Antibody mutations against a DUF3764 protein

The target is a DUF3764 domain-containing protein from Rhodospirillales.

Target sequence: MSLTAIITFEISNTYEEWEPGFYAAQPTARKAGIYDLAHGYDPENPNKCMVVVQAPSVEALQEFFNKNVEAVAASGHIIESTLISFYNV

Starting antibody Fv, numbered sequentially along each chain: VH: EVQLQQPGPVLVKPGASVRMSCKASGYTSTYYIMNWVKQSHGKSLEWIGIIESYSGNTKYNQKFKGKATLTVDTSSSTAYMELNSLTSEDSAVYYCTRREFDFLRNGLKEYWGQGTSVTVSS VL: DVVLTQTPLSLPVNIGDQASISCKSTKSVLVSPTVSYFDWYLQKPGQSPQLLIYLASKRASGVPDRFSGSGSGTDFTLKISRVEAEDLGVYYCFQDKYGGTFGSGTKLEIK

Predicted complex (target, then binder):
């Protein structure tokens, strides 16, 4: 079973500075079965970002995030600001 | 339920070293950032440092550089802190603590051990 | 270095009262225009500290909505809308921008 996750968060840098780290993580994410569907930022509040991914399970996404927490934080992603919603597909 | 298990009270002599463990039980990720905290004489809290379980990377409060050494054993989900050259000022309760963003509950969860009481006898 | 100053140091209350605790940082703990690395903890008698509020205003999982945090940058406030017996203990503020620093604590106790 797979699902779509809508993930919102705040960044400590700019979107232009954050986005390369997100792209660099995609090969590793794909190996975990996690696929980027969309990403962007709030045009009125550019430090607020969103990512939409497809994942095999909540557990797989949780494990990927935990395994990569150092790289995620280094990209500018403020971990504690994360909000996530799941939808079946 | 996830719990961080720490050893019970220890009594040690000045000049010795002590190594204490912090082991996760219950379902939890093997990838985490473990913080260590000192509480002297029931009042003050001091952050000692962190260790990242995946990389082994550490960051220390300057006050504790050379005093504390943080390590992890990824195969057993156990973090360790060693305190060296103990003096009476090292007598305190020492906590391990870690955070997880819990995707199922969509929120931050923080776990604390019950603390290890270290008494350095003079 | 960063110093967190809590006021008051002791806060006697009756059950049902509103309580308010202030914490001021000598340096701004903003990490973005809107996010401060600032937390509140409660340590009940004989227990480990427990996280109440993170990022200045977000409640940790399982924390009742009678707890609220506010503030940004250097000035922060924790409020308890109606104190219950289980809320008694020592409250600590904490910043994590410059390596961790705890405030000196505020003891919430019954009059």
């Amino acid at each position: 079973m797979s699902l779509t996750a809508i993930i919102t968060f705040e960044i400590s840098n700019t979107y232009e500075e954050w986005e390369p780290g997100f792209y660099a993580a995609q090969p590793t994410a794909r190996k975990a079965g996690i696929y980027d569907l969309a990403h962007g930022y709030d045009p009125e509040n550019p430090n607020k970002c969103m990512v939409v991914v497809q994942a095999p399970s909540v557990e797989a996404l949780q494990e990927f995030f935990n395994k990569n927490v150092e790289a995620v934080a280094a990209s500018g992603h403020i971990i504690e600001s994360t909000l996530i919603s799941f939808y079946n597909v | 339920e996830v719990q961080l298990q720490q050893p019970g009270p220890v009594l040690v002599k000045p000049g010795a070293s002590v190594r204490m463990s912090c082991k996760a039980s219950g379902y939890t990720s093997t990838y985490y950032i473990m913080n260590w905290v000192k509480q002297s004489h029931g009042k003050s809290l001091e952050w000692i440092g962190i260790i990242e379980s995946y990389s082994g990377n550490t960051k220390y409060n300057q006050k504790f550089k050379g005093k504390a050494t943080l390590t992890v054993d990824t195969s057993s989900s156990t973090a360790y802190m060693e305190l060296n050259s103990l003096t009476s000022e090292d007598s305190a309760v020492y906590y391990c603590t870690r955070r997880e963003f819990d995707f199922l509950r969509n929120g931050l969860k923080e776990y604390w051990g019950q603390g290890t009481s270290v008494t350095v006898s003079s | 270095d960063v110093v967190l100053t809590q006021t008051p140091l002791s806060l006697p209350v009756n059950i049902g009262d509103q309580a308010s605790i202030s914490c001021k940082s000598t340096k701004s703990v903003l990490v973005s225009p809107t996010v401060s690395y600032f937390d509140w903890y409660l340590q009940k008698p004989g227990q480990s500290p427990q996280l109440l509020i993170y990022l200045a205003s977000k409640r940790a999982s399982g924390v009742p909505d009678r707890f609220s945090g506010s503030g940004s940058g250097t000035d922060f406030t924790l409020k308890i809308s109606r104190v219950e017996a289980e809320d008694l203990g020592v409250y600590y503020c904490f910043q994590d921008k410059y390596g961790g620093t705890f405030g000196s604590g505020t003891k919430l106790e019954i009059k």

All structures and mutation effects here come from computational prediction, not measurement.

Problem 1. How does the starting design, the first parent, respond to heavy-chain Y31→N in CDR-H1 and light-chain K58→Y in CDR-L2?

Solution. It is predicted to bind worse. Heavy-chain Y31 lies against target N66 and K67; asparagine hydrogen-bonds to the K67 backbone but leaves N66, perhaps a poor trade for a broad ring. Light-chain position 58 only grazes the target either way.

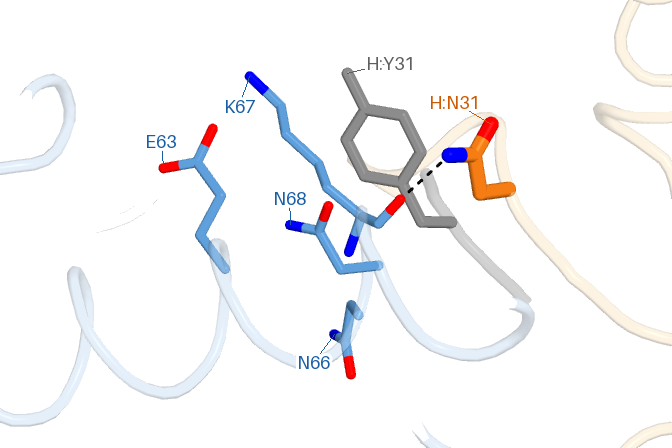
Heavy-chain Y31→N, old side chain gray and new orange, with target E63, N66, K67 and N68 in blue. The close-ups each come from a single predicted structure, whose polar contacts are dashed; the text goes by what most predictions agree on, which may be fewer bonds.

Problem 2. What follows from heavy-chain I33→L in CDR-H1 and N106→P in CDR-H3?

Solution. Predicted binding worsens. Heavy-chain N106 rests on target L83 and I84 and hydrogen-bonds to the I84 backbone. Proline, with no hydrogen-bond donor, keeps none of this. Heavy-chain position 33 also loses target V69, so the blame cannot be divided.

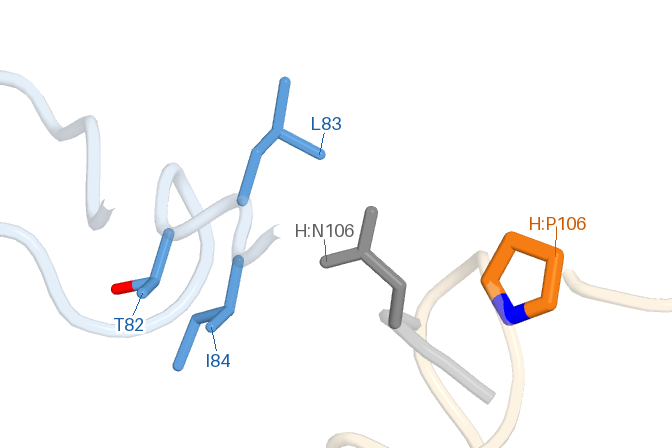
Heavy-chain N106→P with target T82, L83 and I84.

Problem 3. Do heavy-chain T30→S in CDR-H1 and light-chain S32→G in CDR-L1 matter?

Solution. The design is predicted to bind worse. Heavy-chain position 30 has no stable contact before or after, and the light-chain glycine gives up only glancing ones around target E10 and I78. The contacts do not explain the result well.

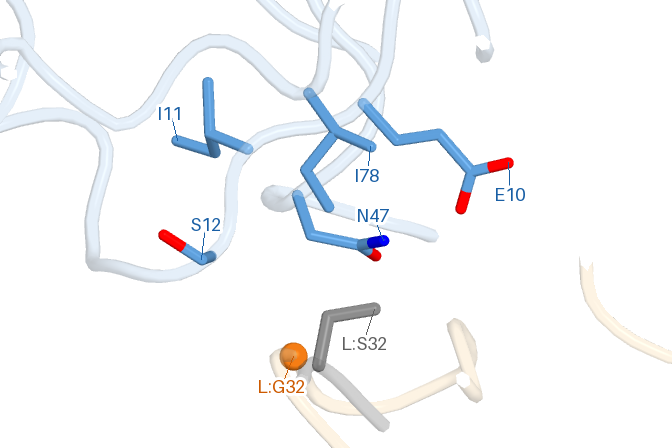
Light-chain S32→G with target E10, S12, N47 and I78.

Problem 4. What do heavy-chain Y31→F and, in CDR-H3, F103→V do?

Solution. Predicted binding is about the same, so the parent stays. The new ring keeps target N66 and K67 and adds E63. Valine loses target L61 but retains Q62, F65, I84 and F86, including a backbone hydrogen bond to Q62. This largely hydrophobic patch apparently does not require an aromatic partner.

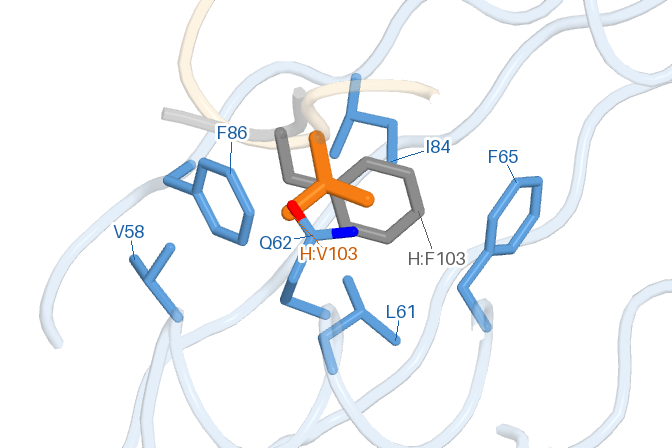
Heavy-chain F103→V with target L61, Q62, F65, I84 and F86.

Problem 5. How do heavy-chain F103→L and N106→Q compare with the parent?

Solution. The design is expected to bind similarly and is not kept. Leucine covers the same patch except target F86, which heavy-chain L104 picks up. Glutamine, a longer amide, preserves the packing on target L83 and I84 and the bond to the I84 backbone.

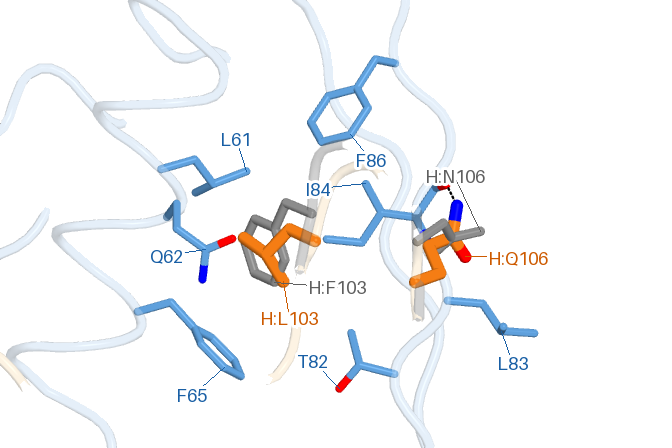
Heavy-chain F103→L and N106→Q with target Q62, F65, L83 and I84.

Problem 6. What about heavy-chain F103→Y with the light-chain framework mutation Y54→I?

Solution. Modelled binding holds level, and the parent remains. The new tyrosine trades target L61 and F86 for T82, while isoleucine keeps the contact with target E80. Nearby changes may offset each other: heavy-chain L104 reaches target V58 and F86, but heavy-chain L108 leaves target E80.

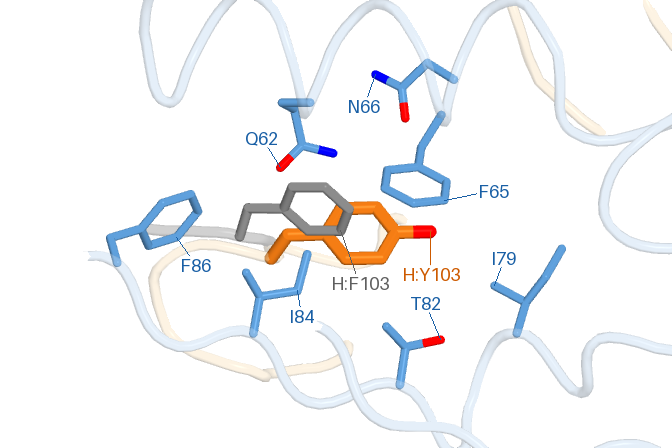
Heavy-chain F103→Y with target Q62, F65, T82 and I84.

Problem 7. What is the effect of heavy-chain L108→K in CDR-H3 with light-chain K58→V?

Solution. Worse binding is predicted. Lysine keeps leucine's packing on target E80 and adds a salt bridge, but valine loses faint contacts with target E80 and S81. Heavy-chain F103 and N106 also stop packing on target L61 and I84, respectively, which may outweigh the new charge pair.

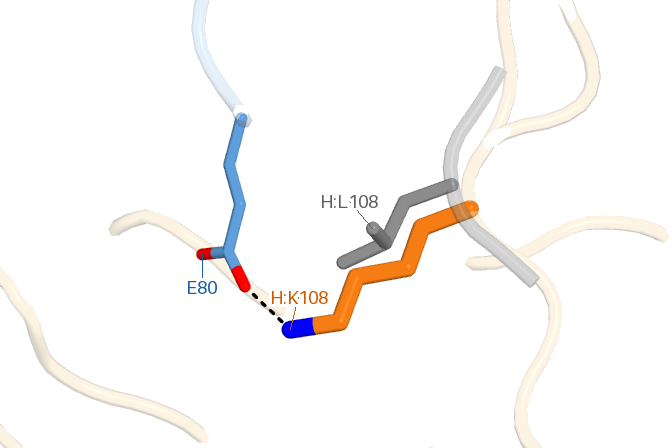
Heavy-chain L108→K with target E80.

Problem 8. How does a design with heavy-chain R99→S and F101→W, both in CDR-H3, fare?

Solution. It is predicted to bind far worse. Serine cannot replace arginine's salt bridge to target E80. Tryptophan keeps target T82 and reaches E80, but heavy-chain positions 101 and 103 both lose their backbone hydrogen bonds to target Q62. The missing charge, the bulkier ring or both may unseat the loop.

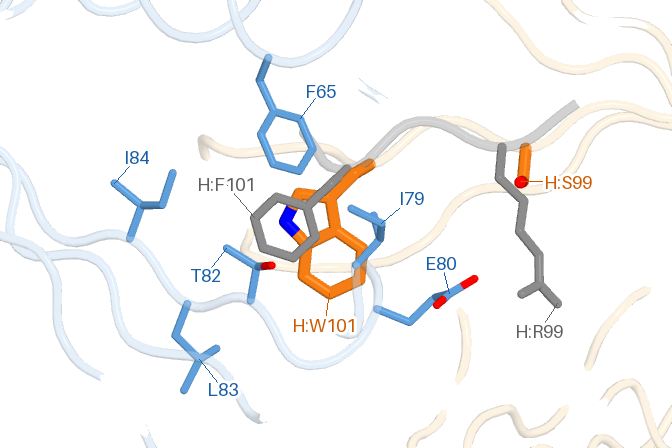
Heavy-chain R99→S and F101→W with target F65, E80 and T82.

Problem 9. What happens with light-chain P33→R in CDR-L1 and L55→R in CDR-L2?

Solution. Computed binding is much worse. Light-chain position 33 still only brushes the target. Light-chain R55 forms a salt bridge with target E80 but loses leucine's contact with S81, and both CDR-H3 backbone bonds to target Q62 disappear. The long, charged side chains may shift how the antibody sits.

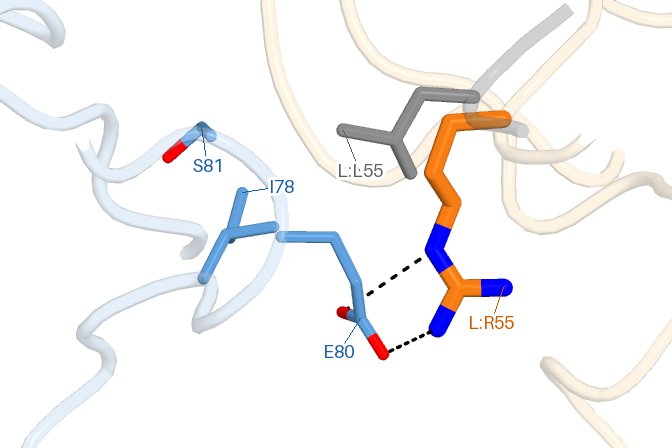
Light-chain L55→R with target I78, E80 and S81.

Problem 10. Where do heavy-chain I33→V and F103→D lead?

Solution. They lead to worse predicted binding, leaving the starting design as parent. Aspartate loses all of phenylalanine's contacts, plausibly because burying a charge against target L61, F65, I84 and F86 is costly. The shorter valine also lets go of target V69.

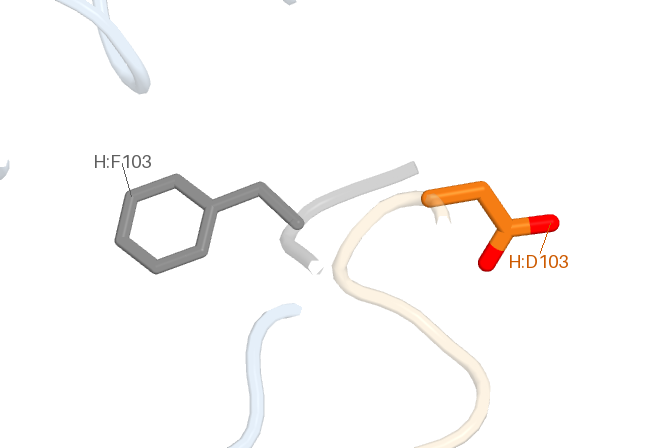
Heavy-chain F103→D, with the parent laid onto the new pose.

Problem 11. What comes of pairing heavy-chain I33→L with light-chain V35→F in CDR-L1?

Solution. This design is predicted to bind better and becomes the parent. Unlike in design 2, leucine holds target V69. Phenylalanine keeps target E10 and exchanges I78 for S81. New hydrogen bonds join light-chain S32 to target E10 and heavy-chain E52 to the target E70 backbone. Neither mutation can be credited alone.

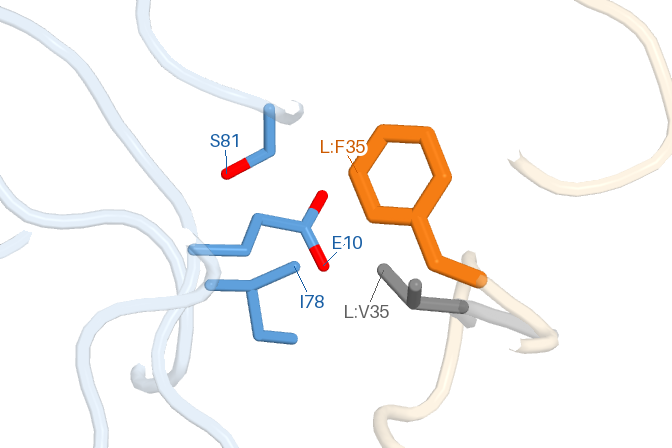
Light-chain V35→F with target E10, I78 and S81.

Problem 12. How does this parent take heavy-chain Y54→W in CDR-H2 and R99→E?

Solution. Predicted binding is far worse. In the parent, heavy-chain Y54 touches target K67 and heavy-chain R99 pairs with target E80. The variant cannot be placed reliably, so its contacts are unknown. Repulsion between the glutamates is plausible, and design 8, also lacking the arginine, likewise falls sharply.

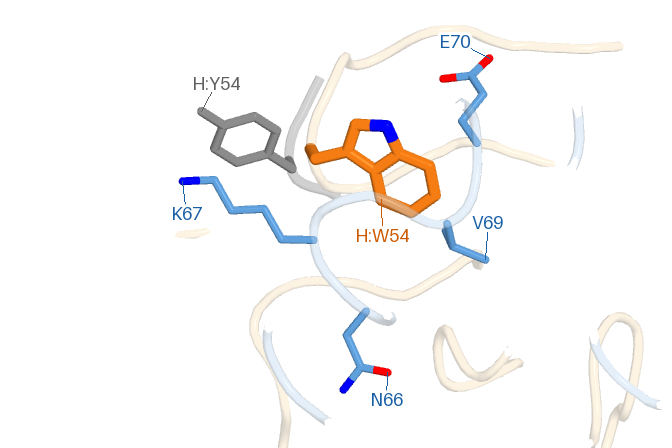
Heavy-chain Y54→W laid onto the parent's pose, with target N66, K67, V69 and E70.

Problem 13. What if heavy-chain N57→G in CDR-H2 accompanies N106→P?

Solution. The design is expected to bind worse. Glycine removes a hydrogen bond and packing with target E70, while proline again gives up target L83 and the bond to the I84 backbone. Both amides look useful, though neither is tested alone.

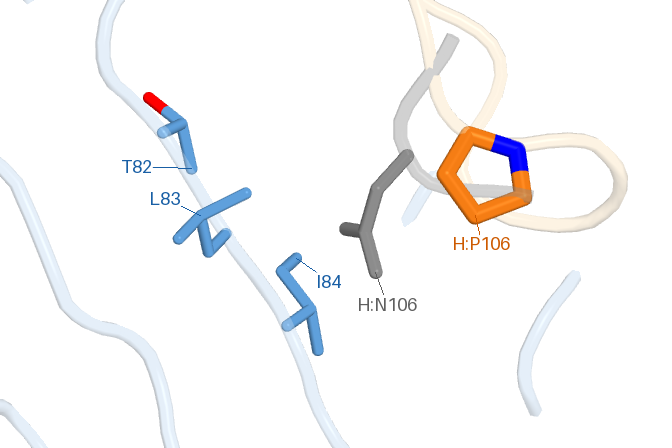
Heavy-chain N106→P with target T82, L83 and I84.

Problem 14. How do heavy-chain F103→I and L108→I perform?

Solution. Better binding is predicted, and both are carried forward. Heavy-chain I103 adds target V58 and L61 and restores a backbone bond to Q62 that the parent lacks; heavy-chain F101 takes over target F65. Heavy-chain I108 settles against target E80, which the parent's leucine only skims. With both sites still hydrophobic, the gain probably reflects shape.

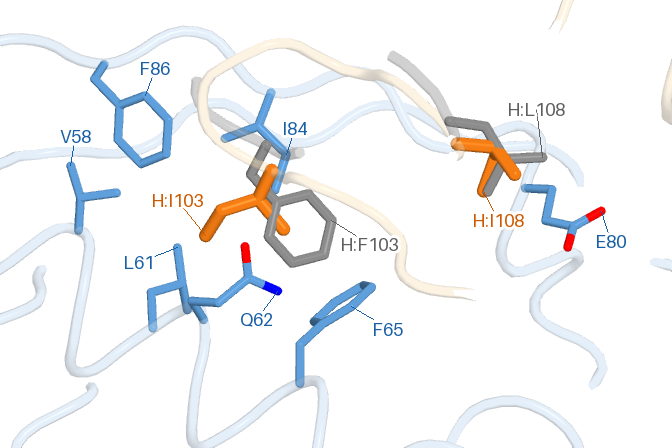
Heavy-chain F103→I and L108→I with target V58, L61, Q62, E80 and F86.

Problem 15. What results from heavy-chain E52→Y and Y54→M in CDR-H2?

Solution. The design is predicted to bind better and replaces the parent. Heavy-chain E52 puts a negative charge beside target E70; tyrosine keeps the packing and presumably relieves the repulsion. Heavy-chain S55 also gains a hydrogen bond to target E70. Methionine only grazes target K67, where the old ring rests, and its contribution is unclear.

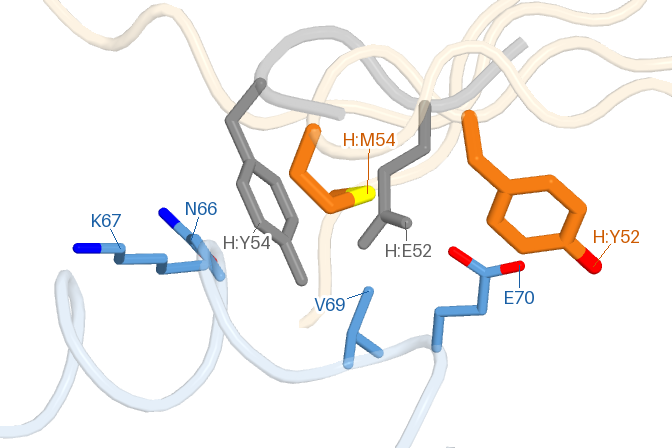
Heavy-chain E52→Y and Y54→M with target K67, V69 and E70.

Problem 16. What do heavy-chain Y31→W and light-chain P33→Y bring?

Solution. Predicted binding hardly moves, and neither is kept. Tryptophan stays on target N66 and K67 and replaces packing on E63 with a hydrogen bond. Tyrosine touches target N47 just as proline does. Both sites seem to have room for larger rings.

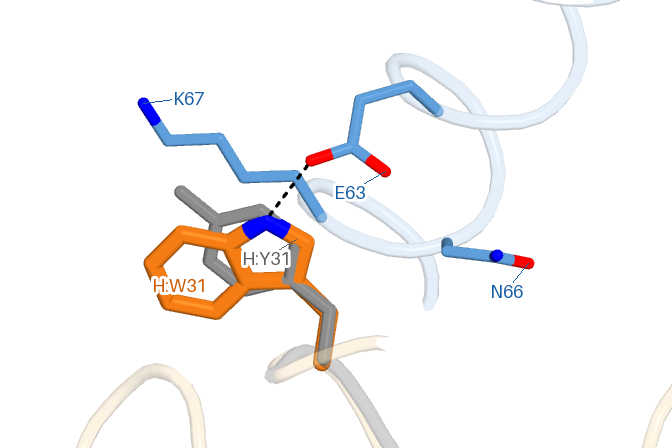
Heavy-chain Y31→W with target E63, N66 and K67.

Problem 17. How does the parent respond to heavy-chain F101→S and I103→Q?

Solution. Modelled binding gets worse. Serine loses target F65 and T82, glutamine loses target V58, L61 and F86, and neither keeps its backbone bond to target Q62. Polar side chains appear ill suited to this greasy surface.

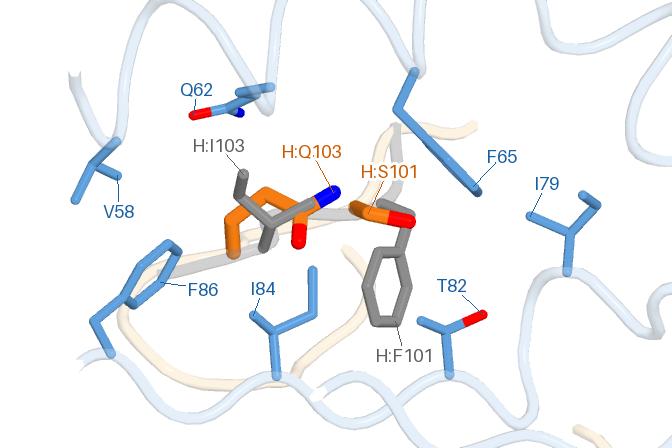
Heavy-chain F101→S and I103→Q with target V58, Q62, F65, T82 and F86.

Problem 18. What is the outcome of light-chain F35→V and Y37→F in CDR-L1?

Solution. Binding is predicted to be about equal, so the parent stands. Valine returns from target S81 to I78, and light-chain S32 loses its bond to target E10. Light-chain F37 holds target I78 without a hydroxyl. Unless the mutations compensate for each other, light-chain F35 is dispensable here.

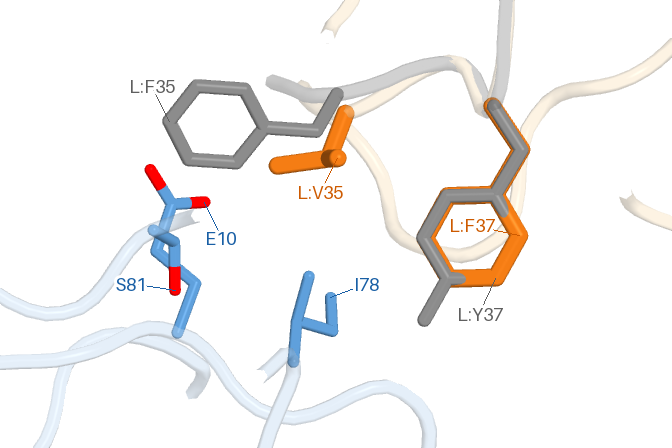
Light-chain F35→V and Y37→F with target E10, I78 and S81.

The best overall is design 15, carrying heavy-chain I33→L, E52→Y, Y54→M, F103→I and L108→I, plus light-chain V35→F. It is predicted to bind far better than the start, with a confidently modelled interface.

Final sequence: VH: EVQLQQPGPVLVKPGASVRMSCKASGYTSTYYLMNWVKQSHGKSLEWIGIIYSMSGNTKYNQKFKGKATLTVDTSSSTAYMELNSLTSEDSAVYYCTRREFDILRNGIKEYWGQGTSVTVSS VL: DVVLTQTPLSLPVNIGDQASISCKSTKSVLVSPTFSYFDWYLQKPGQSPQLLIYLASKRASGVPDRFSGSGSGTDFTLKISRVEAEDLGVYYCFQDKYGGTFGSGTKLEIK

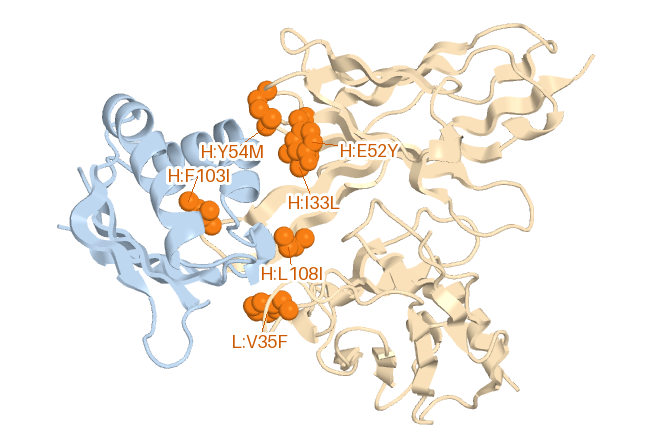
The final complex, target pale blue and antibody pale orange, with side chains that differ from the start as orange spheres.

Against this target, the predictions favor hydrophobic residues at heavy-chain positions 101, 103 and 104, covering target V58, L61, F65, I84 and F86 while the loop backbone bonds to Q62. Heavy-chain position 103 tolerates several aliphatic and aromatic side chains, with isoleucine in the best design. They also favor heavy-chain R99 paired with target E80, a nonpolar heavy-chain residue 108 beside it, and an amide at heavy-chain position 106 for the target I84 backbone.

Around this core, the preferred heavy chain offers a ring at 31 for target N66 and K67, an aliphatic residue at 33 for target V69, and uncharged partners at 52, 55 and 57 for target E70. The preferred light chain hydrogen-bonds to target E10 through S32 and T34, and covers target I78 with a ring at 37 and leucine at 55.

The predictions argue against polar replacements such as serine, aspartate or glutamine on the hydrophobic patch, proline at heavy-chain 106, losing heavy-chain R99, and acids facing target E70 or E80. Designs that add positive charges around target E80 also fare worse, despite their new salt bridges. Because every design changes two residues, each single-position preference remains an inference.